Designing a nanobody against a bacterial CoA-binding domain-containing protein

The target, a CoA-binding domain-containing protein from bacteria: MDLKEIMQYDNFVVAGDTLNEEKYAYKIKHELIDNGYKVYSVGKELKSLNDIEEEVDILDLCINPPAGLKLLKENKKKFKGVIIQPGAGSEEITKFLDENNYNYMDGCLLVGIRLYPKNVTKMYKK

The starting binder, a 119-residue nanobody: QVKLEESGGGLVQAGRSLRLSCAASEHNKDILIMGWFRQAPGKERESVAVILVPFDYPSYADSVKGRFTISRDNAKKTLYLQMNSLKPEDTAVYYCAAFKGGRGSYSSWGQGTQVTVSS

A model of the two together, with the target as the first chain:
């Protein structure tokens, strides 16, 4: 699974501190919203992935690895893929994802937004 | 706004290499993404390579993976694109861009530098 595939989906879950404007989870949430994606926030807003009643596509792990692993172990939602932001991964997380047949990658959604934008003209205009 | 100035473009034969440079006017801690983009005549501008600045983490378009390398020299405030194994389809005006991330993000763009690859 790569960024090109991930950016084709519309329904994202950002796991992390989406309330502090200095945190990457906040920046990712708002850039996704501003670029036409639907976002659910887990960590500081919703407490569990299972609190989301709607359909989800991509889980973005943007939270410390022990907290991210806990969310994954408690999860009952079916994700199409997981993206692990820089600093959010661990061997325990990748082992869990492999054992449970998840599609996943290490990467950054801020990069995906620019590399594979929904609106090329708007994103790349001067 | 940060000002960006590209250099290093030119005419080269297919299979050869070029290195593009992008000088930034200042350090700007709010810039999260920098990148190289290109536009061929009659086509929309497309991404070539981007870098997540705080982590020095590069990503590439499929068409250039394994041939192009993006890098930074923070001390010189310069972004680079090493272009190896050039093909005629790489012919384009190449633009450097810097992006402020988060809510209310914006971009700064250079003037562009022409790269022409002859067969």
């Amino acid at each position: 699974m790569d960024l090109k595939e991930i950016m084709q989906y519309d329904n994202f879950v950002v796991a992390g501190d989406t309330l502090n404007e200095e945190k990457y989870a906040y920046k990712i949430k708002h850039e996704l919203i501003d670029n036409g994606y639907k976002v659910y926030s887990v960590g500081k807003e919703l407490k569990s992935l299972n609190d989301i009643e709607e359909e989800v596509d991509i889980l973005d792990l943007c939270i410390n690895p022990p907290a991210g692993l806990k969310l994954l172990k408690e999860n009952k939602k079916k994700f199409k893929g997981v993206i692990i932001q820089p600093g959010a991964g661990s061997e325990e997380i990748t082992k869990f994802l492999d054992e449970n047949n998840y599609n996943y990658m290490d990467g950054c959604l801020l990069v995906g937004i620019r590399l594979y934008p929904k609106n090329v003209t708007k994103m790349y205009k001067k | 706004q940060v000002k960006l100035e590209e250099s290093g473009g030119g005419l080269v034969q297919a299979g050869r290499s070029l290195r593009l440079s992008c000088a930034a006017s200042e350090h700007n801690k709010d810039i999260l993404i920098m990148g190289w983009f290109r536009q061929a005549p009659g086509k929309e501008r497309e991404s070539v390579a981007v870098i997540l600045v705080p982590f020095d983490y590069p990503s590439y378009a499929d068409s250039v993976k394994g041939r192009f390398t993006i890098s930074r020299d923070n001390a010189k405030k310069t972004l680079y694109l090493q272009m190896n194994s050039l093909k005629p389809e790489d012919t384009a005006v190449y633009y450097c861009a810097a992006f402020k991330g988060g809510r209310g993000s914006y971009s700064s763009w250079g003037q562009g530098t022409q790269v022409t690859v002859s067969s």

The site is mostly helical. It includes the target's Tyr24 to Asp34, a hydrophobic patch around Leu110, Val111 and Leu115 beside the charged Arg114, and a tail containing Met123 and Tyr124. Residues are numbered sequentially along each chain, without an antibody numbering scheme. All structures and outcomes here are computed, and none is measured.

Each mutant is made from the incumbent, the best design so far, and compared with it. Mutated residues always belong to the binder, and the residues they contact belong to the target.

1. In CDR2, Leu52 rests against the target's Cys108 and Pro54 grazes Tyr24, while Phe99 in CDR3 lies on Arg114. How does Leu52Arg/Pro54Trp/Phe99Met fare? It ranks far lower, and its binding mode cannot be modelled reliably. A long, charged arginine may suit the nonpolar surface near Cys108 poorly, though any of the three mutations could be responsible.

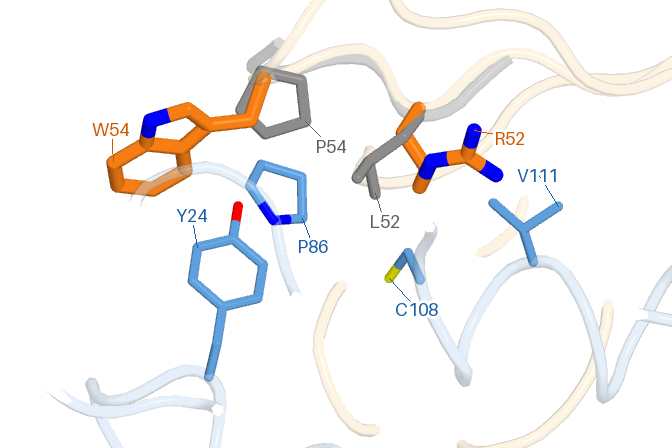
Leu52Arg/Pro54Trp overlaid on the incumbent's pose near Tyr24, Pro86, Cys108 and Val111, with old side chains gray, new ones orange and target residues blue. Throughout, dashed lines are the polar contacts of just the one model drawn; only those that persist from model to model count as bonds in the text.

2. Leu52 contacts Cys108, and Arg103 in CDR3 leans on and hydrogen-bonds to His30. What does Leu52Pro/Arg103Asn do? The mutant ranks much lower. Pro52 keeps Cys108 and adds Val111, but Asn103 gives up His30 and only brushes Asp34. That loss may matter at this stage, or proline may strain the CDR2 backbone.

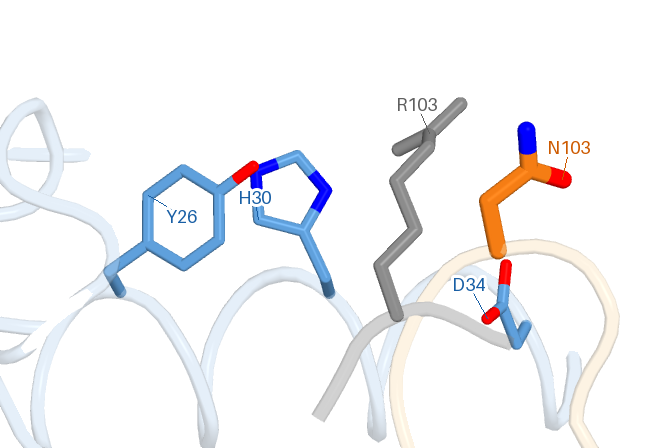
Arg103Asn beside the target's Tyr26, His30 and Asp34.

3. In CDR2, Val50 sits against Val111, and Tyr57 hydrogen-bonds to the backbone of the target's Asp106. Where does Val50Arg/Tyr57Met rank? Far below the incumbent, with no dependable placement on the target. Arginine would bring charge into a hydrophobic contact and methionine lacks tyrosine's hydroxyl, so both are plausible causes.

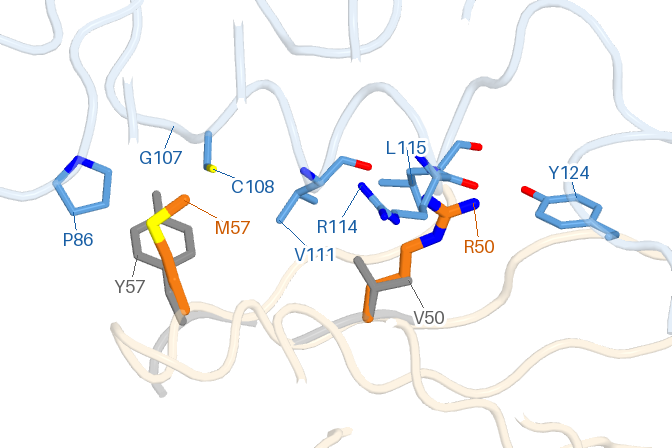
Val50Arg/Tyr57Met overlaid on the incumbent's pose near the target's Gly107, Val111, Arg114 and Leu115.

4. Ile33 in CDR1 touches Leu110, Val111 and Arg114. Ser59 in CDR2 skims Leu3, Val111 and Leu115, and Phe99 meets Arg114. What follows from Ile33Glu/Ser59Thr/Phe99Ile? The design ranks much lower, and its docking is uncertain. Two of the side chains contacting Arg114 change at once, and losing the flat ring at 99 may be part of the cost.

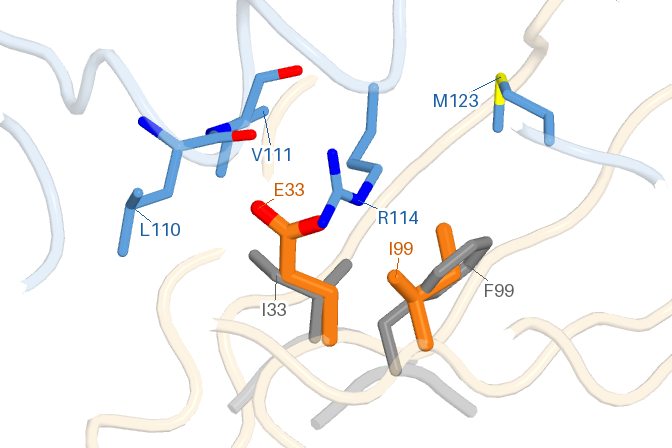
Ile33Glu/Phe99Ile with the target's Leu110, Val111, Arg114 and Met123.

5. Ser59 lies lightly against the hydrophobic patch, while Gly101 and Ser105 in CDR3 just reach Glu31 and Arg114. How does Ser59Ile/Gly101Arg/Ser105Leu compare? It ranks far lower and yields no trustworthy complex. Crowding at 59 or 105 is one possibility, but there are no reliable contacts to settle the matter.

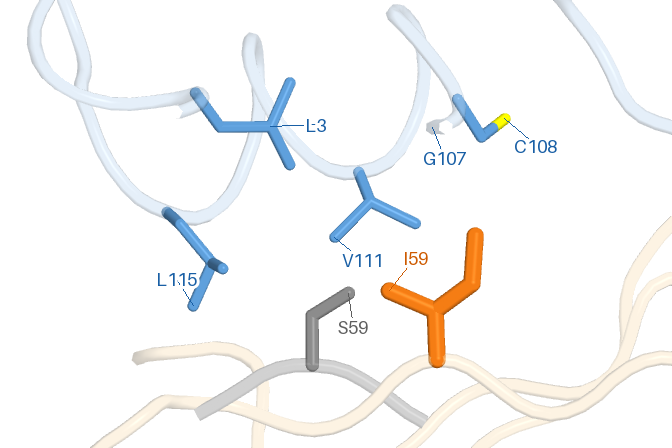
Ser59Ile among the target's Leu3, Gly107, Cys108, Val111 and Leu115.

6. Pro54 grazes Tyr24, Gly101 is just within reach of Glu31 and Arg114, and the backbone of Gly102 hydrogen-bonds to Glu31. What happens with Pro54Asp/Gly101Phe/Gly102Arg? This mutant ranks higher and becomes the incumbent. Asp54 lies against Tyr24 and hydrogen-bonds to it, and Phe101 spreads over Tyr26, His30 and Glu31. Arg102 finds no lasting partner in this model, and the binder's Arg103 loses its bond to His30. The gain probably comes from covering more helix surface and adding a polar contact, although no mutation is tested alone.

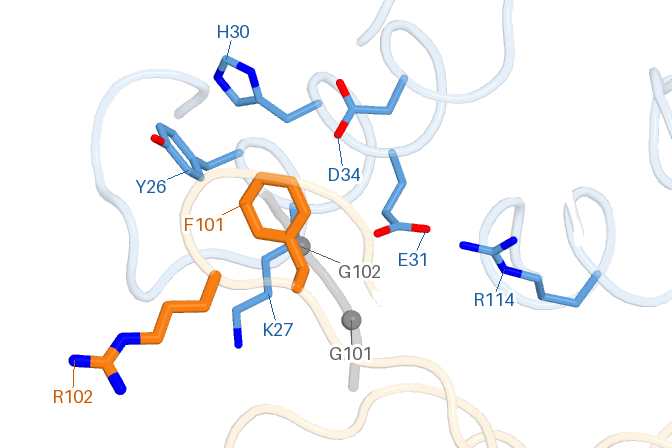
Gly101Phe/Gly102Arg near the target's Tyr26, Lys27, His30, Glu31 and Asp34.

7. Phe55 in CDR2 rests on Tyr24 and Pro86, and Lys100 in CDR3 hardly meets Glu31. What is the effect of Phe55Asn/Lys100Tyr? It ranks above the incumbent, and both mutations are kept. Asn55 only brushes Tyr24, and Tyr100 only brushes Glu31, so their own contacts do not explain the result. The benefit may be indirect: the binder's Leu52 moves from Cys108 to Tyr24, and its framework residues Phe37 and Ser47 engage Tyr124.

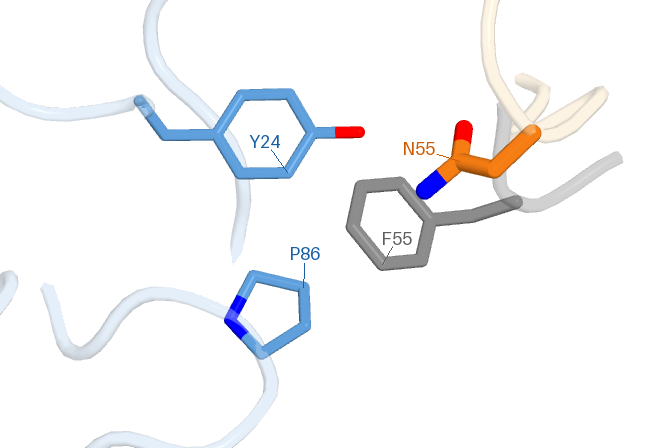
Phe55Asn beside the target's Tyr24 and Pro86.

8. Leu32 in CDR1 contacts Glu31 and Leu110, and Ile33 contacts Leu110, Val111 and Arg114. Phe101 covers Tyr26, Lys27, His30 and Glu31. How does Leu32Met/Ile33Val/Phe101Ser turn out? It ranks much lower. Met32 adds Lys27 and Val33 loses Val111, while Ser101 has no persistent contact. The binder's Arg102, which in the incumbent reaches Tyr26 and His30, lets go of both. Removing the ring at 101 is the likeliest cause, since serine cannot cover the same surface.

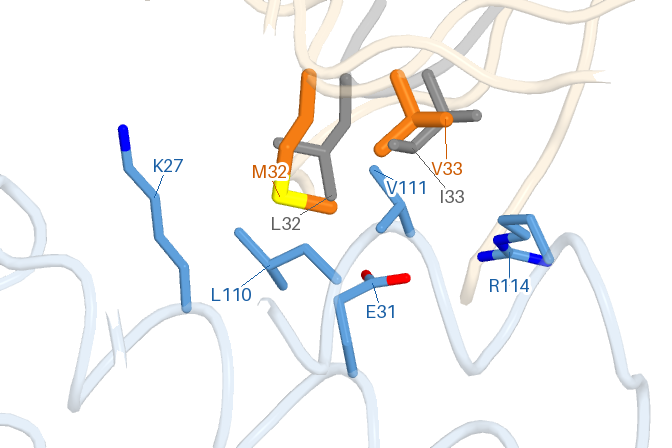
Leu32Met/Ile33Val with the target's Lys27, Glu31, Leu110, Val111 and Arg114.

9. Ser59 sits against Val111, and Arg102 hydrogen-bonds to Tyr26 while leaning on His30. What comes of Ser59Leu/Arg102Tyr? The mutant ranks far lower. The whole binder shifts, leaving Leu59 against Pro86 and Gly107 and Tyr102 without a regular partner. The binder's Leu32 also leaves Glu31 and Leu110, and its Ile33 leaves Arg114. Leucine may be too large for the space beside Val111, and tyrosine does not reproduce arginine's contacts.

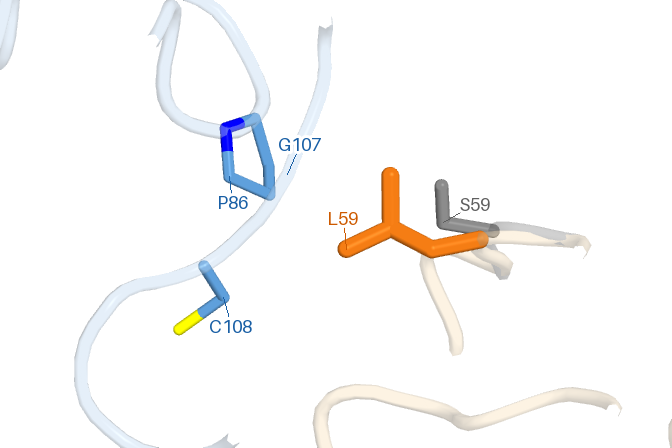
Ser59Leu near the target's Pro86, Gly107 and Cys108, with the old binder overlaid on the new pose.

10. Leu52 touches Tyr24 and Leu110, Phe99 touches Arg114 and Met123, and Arg102 engages Tyr26 and His30. Where does Leu52Trp/Phe99Trp/Arg102Leu land? It ranks far beneath the incumbent, and the prediction settles on no clear pose. Two tryptophans may overfill spaces that are already occupied, and a leucine side chain at 102 cannot hydrogen-bond.

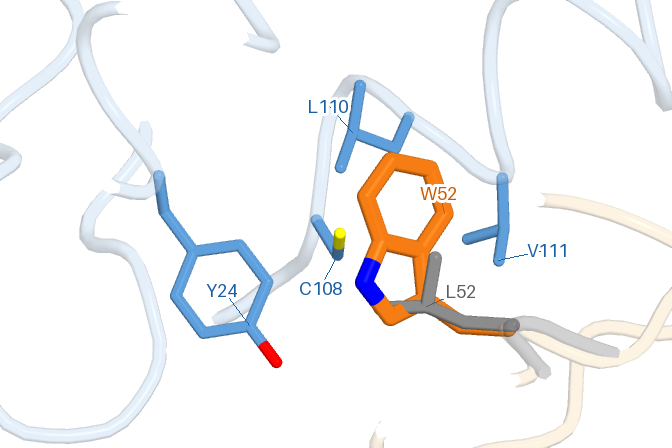
Leu52Trp overlaid on the incumbent's pose near the target's Tyr24, Cys108, Leu110 and Val111.

11. Val50 nestles against Val111, Arg114 and Leu115, and Phe99 against Arg114 and Met123. What does Val50Asp/Phe99Tyr bring? It ranks much lower, with no credible bound arrangement. Despite the nearby Arg114, aspartate would put a charge against two hydrophobic side chains. As with the earlier arginine, this suggests that position 50 should stay nonpolar, though Tyr99 may share the cost.

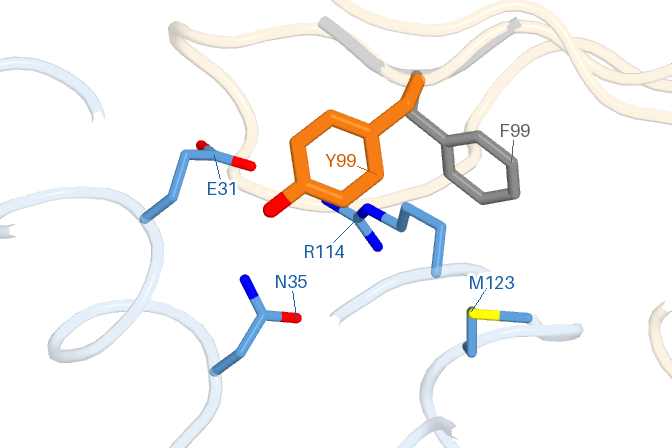
Phe99Tyr overlaid on the incumbent's pose near the target's Glu31, Asn35, Arg114 and Met123.

12. Ile33 contacts Leu110, Val111 and Arg114, whereas Pro58 in CDR2 and Arg103 now have no consistent partners. How does Ile33Asp/Pro58Ala/Arg103Ser perform? It ranks higher, and all three mutations carry forward. Asp33 forms a salt bridge with Arg114, while Ala58 and Ser103 stay clear of the target. Elsewhere the binder's Leu52 gains Val111 and its Tyr57 gains Gly107. The charge pair is the most evident explanation, though it is not isolated. Glutamate here was part of a much lower-ranked mutant, so either its extra length or its companion mutations may have told against it.

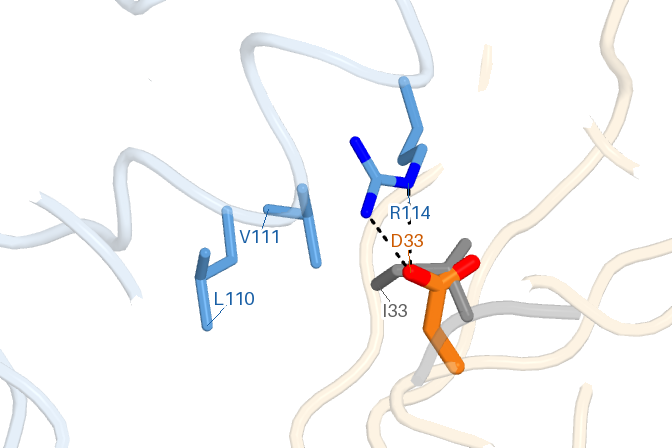
Ile33Asp with the target's Leu110, Val111 and Arg114.

13. Phe99 meets Glu31, Arg114 and Met123, and Phe101 covers Tyr26, Lys27, His30 and Glu31. Tyr106 in CDR3 lies along Arg114, Met123 and Tyr124, with a backbone hydrogen bond to Met123. What results from Phe99Tyr/Phe101Pro/Tyr106Leu? This design ranks lower. Tyr99 adds a hydrogen bond to the Met123 backbone, but Pro101 only grazes Glu31 and Leu106 loses its hold. The binder's Arg102 also loses a salt bridge with Asp34. One new bond apparently cannot make up for two missing aromatic rings.

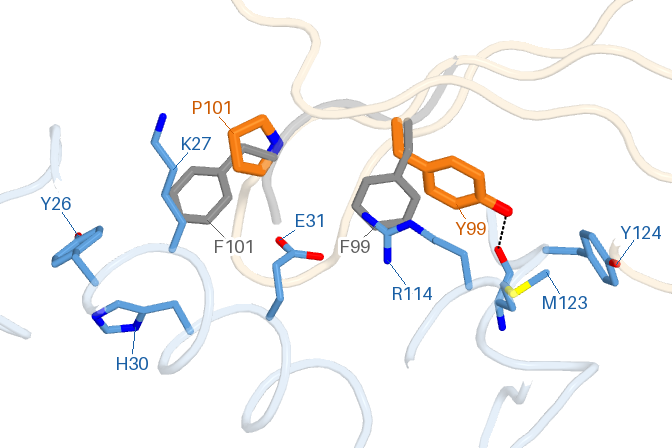
Phe99Tyr/Phe101Pro near the target's Tyr26, His30, Glu31, Arg114 and Met123.

14. Asp33 pairs with Arg114, Gly104 in CDR3 skims Lys122 and Met123, and Ser105 rests on Met123. How does Asp33Phe/Gly104Lys/Ser105Phe rank? Far lower than the incumbent. Phe33 still touches Arg114 but cannot form the salt bridge, and Lys104 and Phe105 merely brush Lys126. The lost charge pair probably contributes, as may a new lysine beside the target's lysine-rich tail.

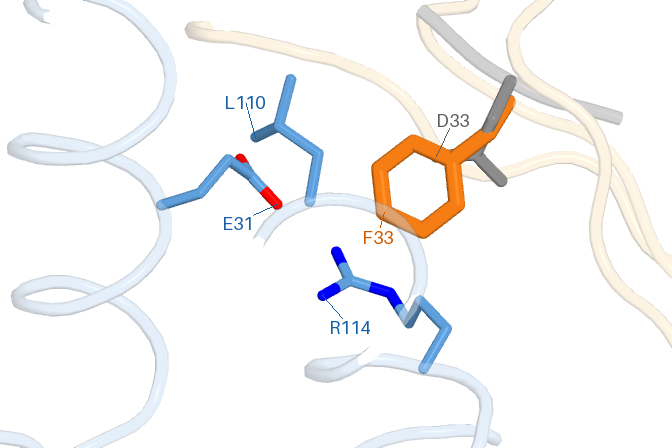
Asp33Phe beside the target's Glu31, Leu110 and Arg114.

15. Asp54 now forms a salt bridge with Lys27, and Ser105 contacts Met123. What does Asp54Phe/Ser105Trp do? It ranks much lower. Phe54 lies against Tyr24, and Trp105 against Met123 and Lys125. Both rings find surface to touch, but this seemingly does not repay the lost salt bridge or the added bulk at 105.

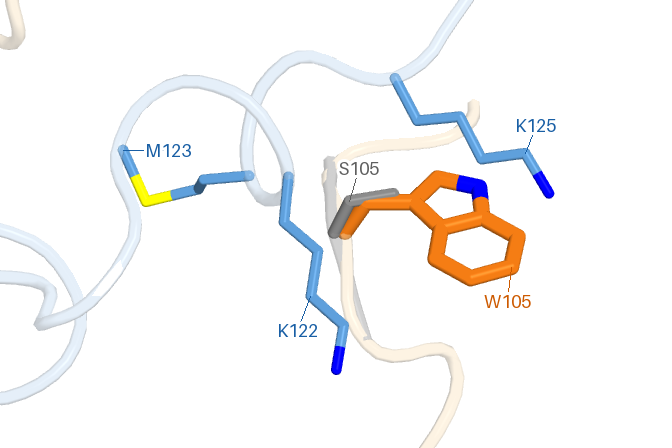
Ser105Trp among the target's Lys122, Met123 and Lys125.

The best design overall is mutant 12, which also carries the mutations of mutants 6 and 7. It ranks far higher than the start, and its interface is predicted with confidence.

Its sequence is: QVKLEESGGGLVQAGRSLRLSCAASEHNKDILDMGWFRQAPGKERESVAVILVDNDYASYADSVKGRFTISRDNAKKTLYLQMNSLKPEDTAVYYCAAFYFRSGSYSSWGQGTQVTVSS

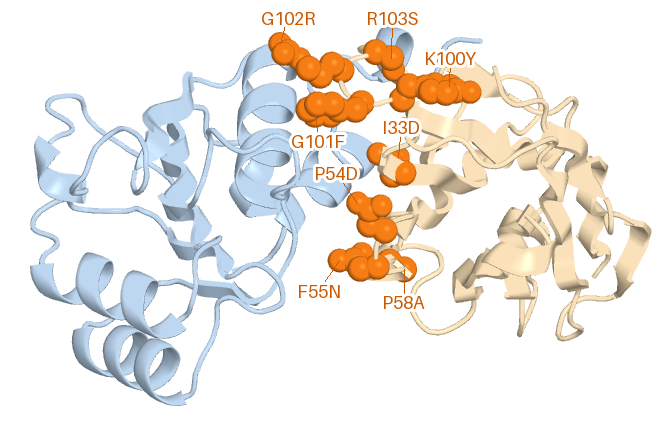
The whole final complex, with the target pale blue, the binder pale orange and side chains that differ from the start as orange spheres.

The predictions favor a binder with a nonpolar center and well-matched charges around it. The binder's Leu32, Val50, Leu52 and Tyr57 cover the target's Leu110, Val111, Leu115 and their neighbors. Its Asp33, Asp54 and Arg102 pair with the target's Arg114, Lys27 and Asp34, respectively. Aromatic rings suit CDR3: Phe101 covers the target helix around His30, and Phe99 and Tyr106 lie against the target's Arg114 and Met123. Framework residues Phe37, Arg45, Ser47 and Trp109 surround the target's Tyr124.

The predictions disfavor charge at binder position 50, replacing Leu52 or Phe99, enlarging Ser59 or Ser105, removing the rings at 101 and 106, and trading the charges at 33, 54 and 102 for hydrophobic bulk. Every mutant combines several mutations, so these preferences are inferences about individual positions.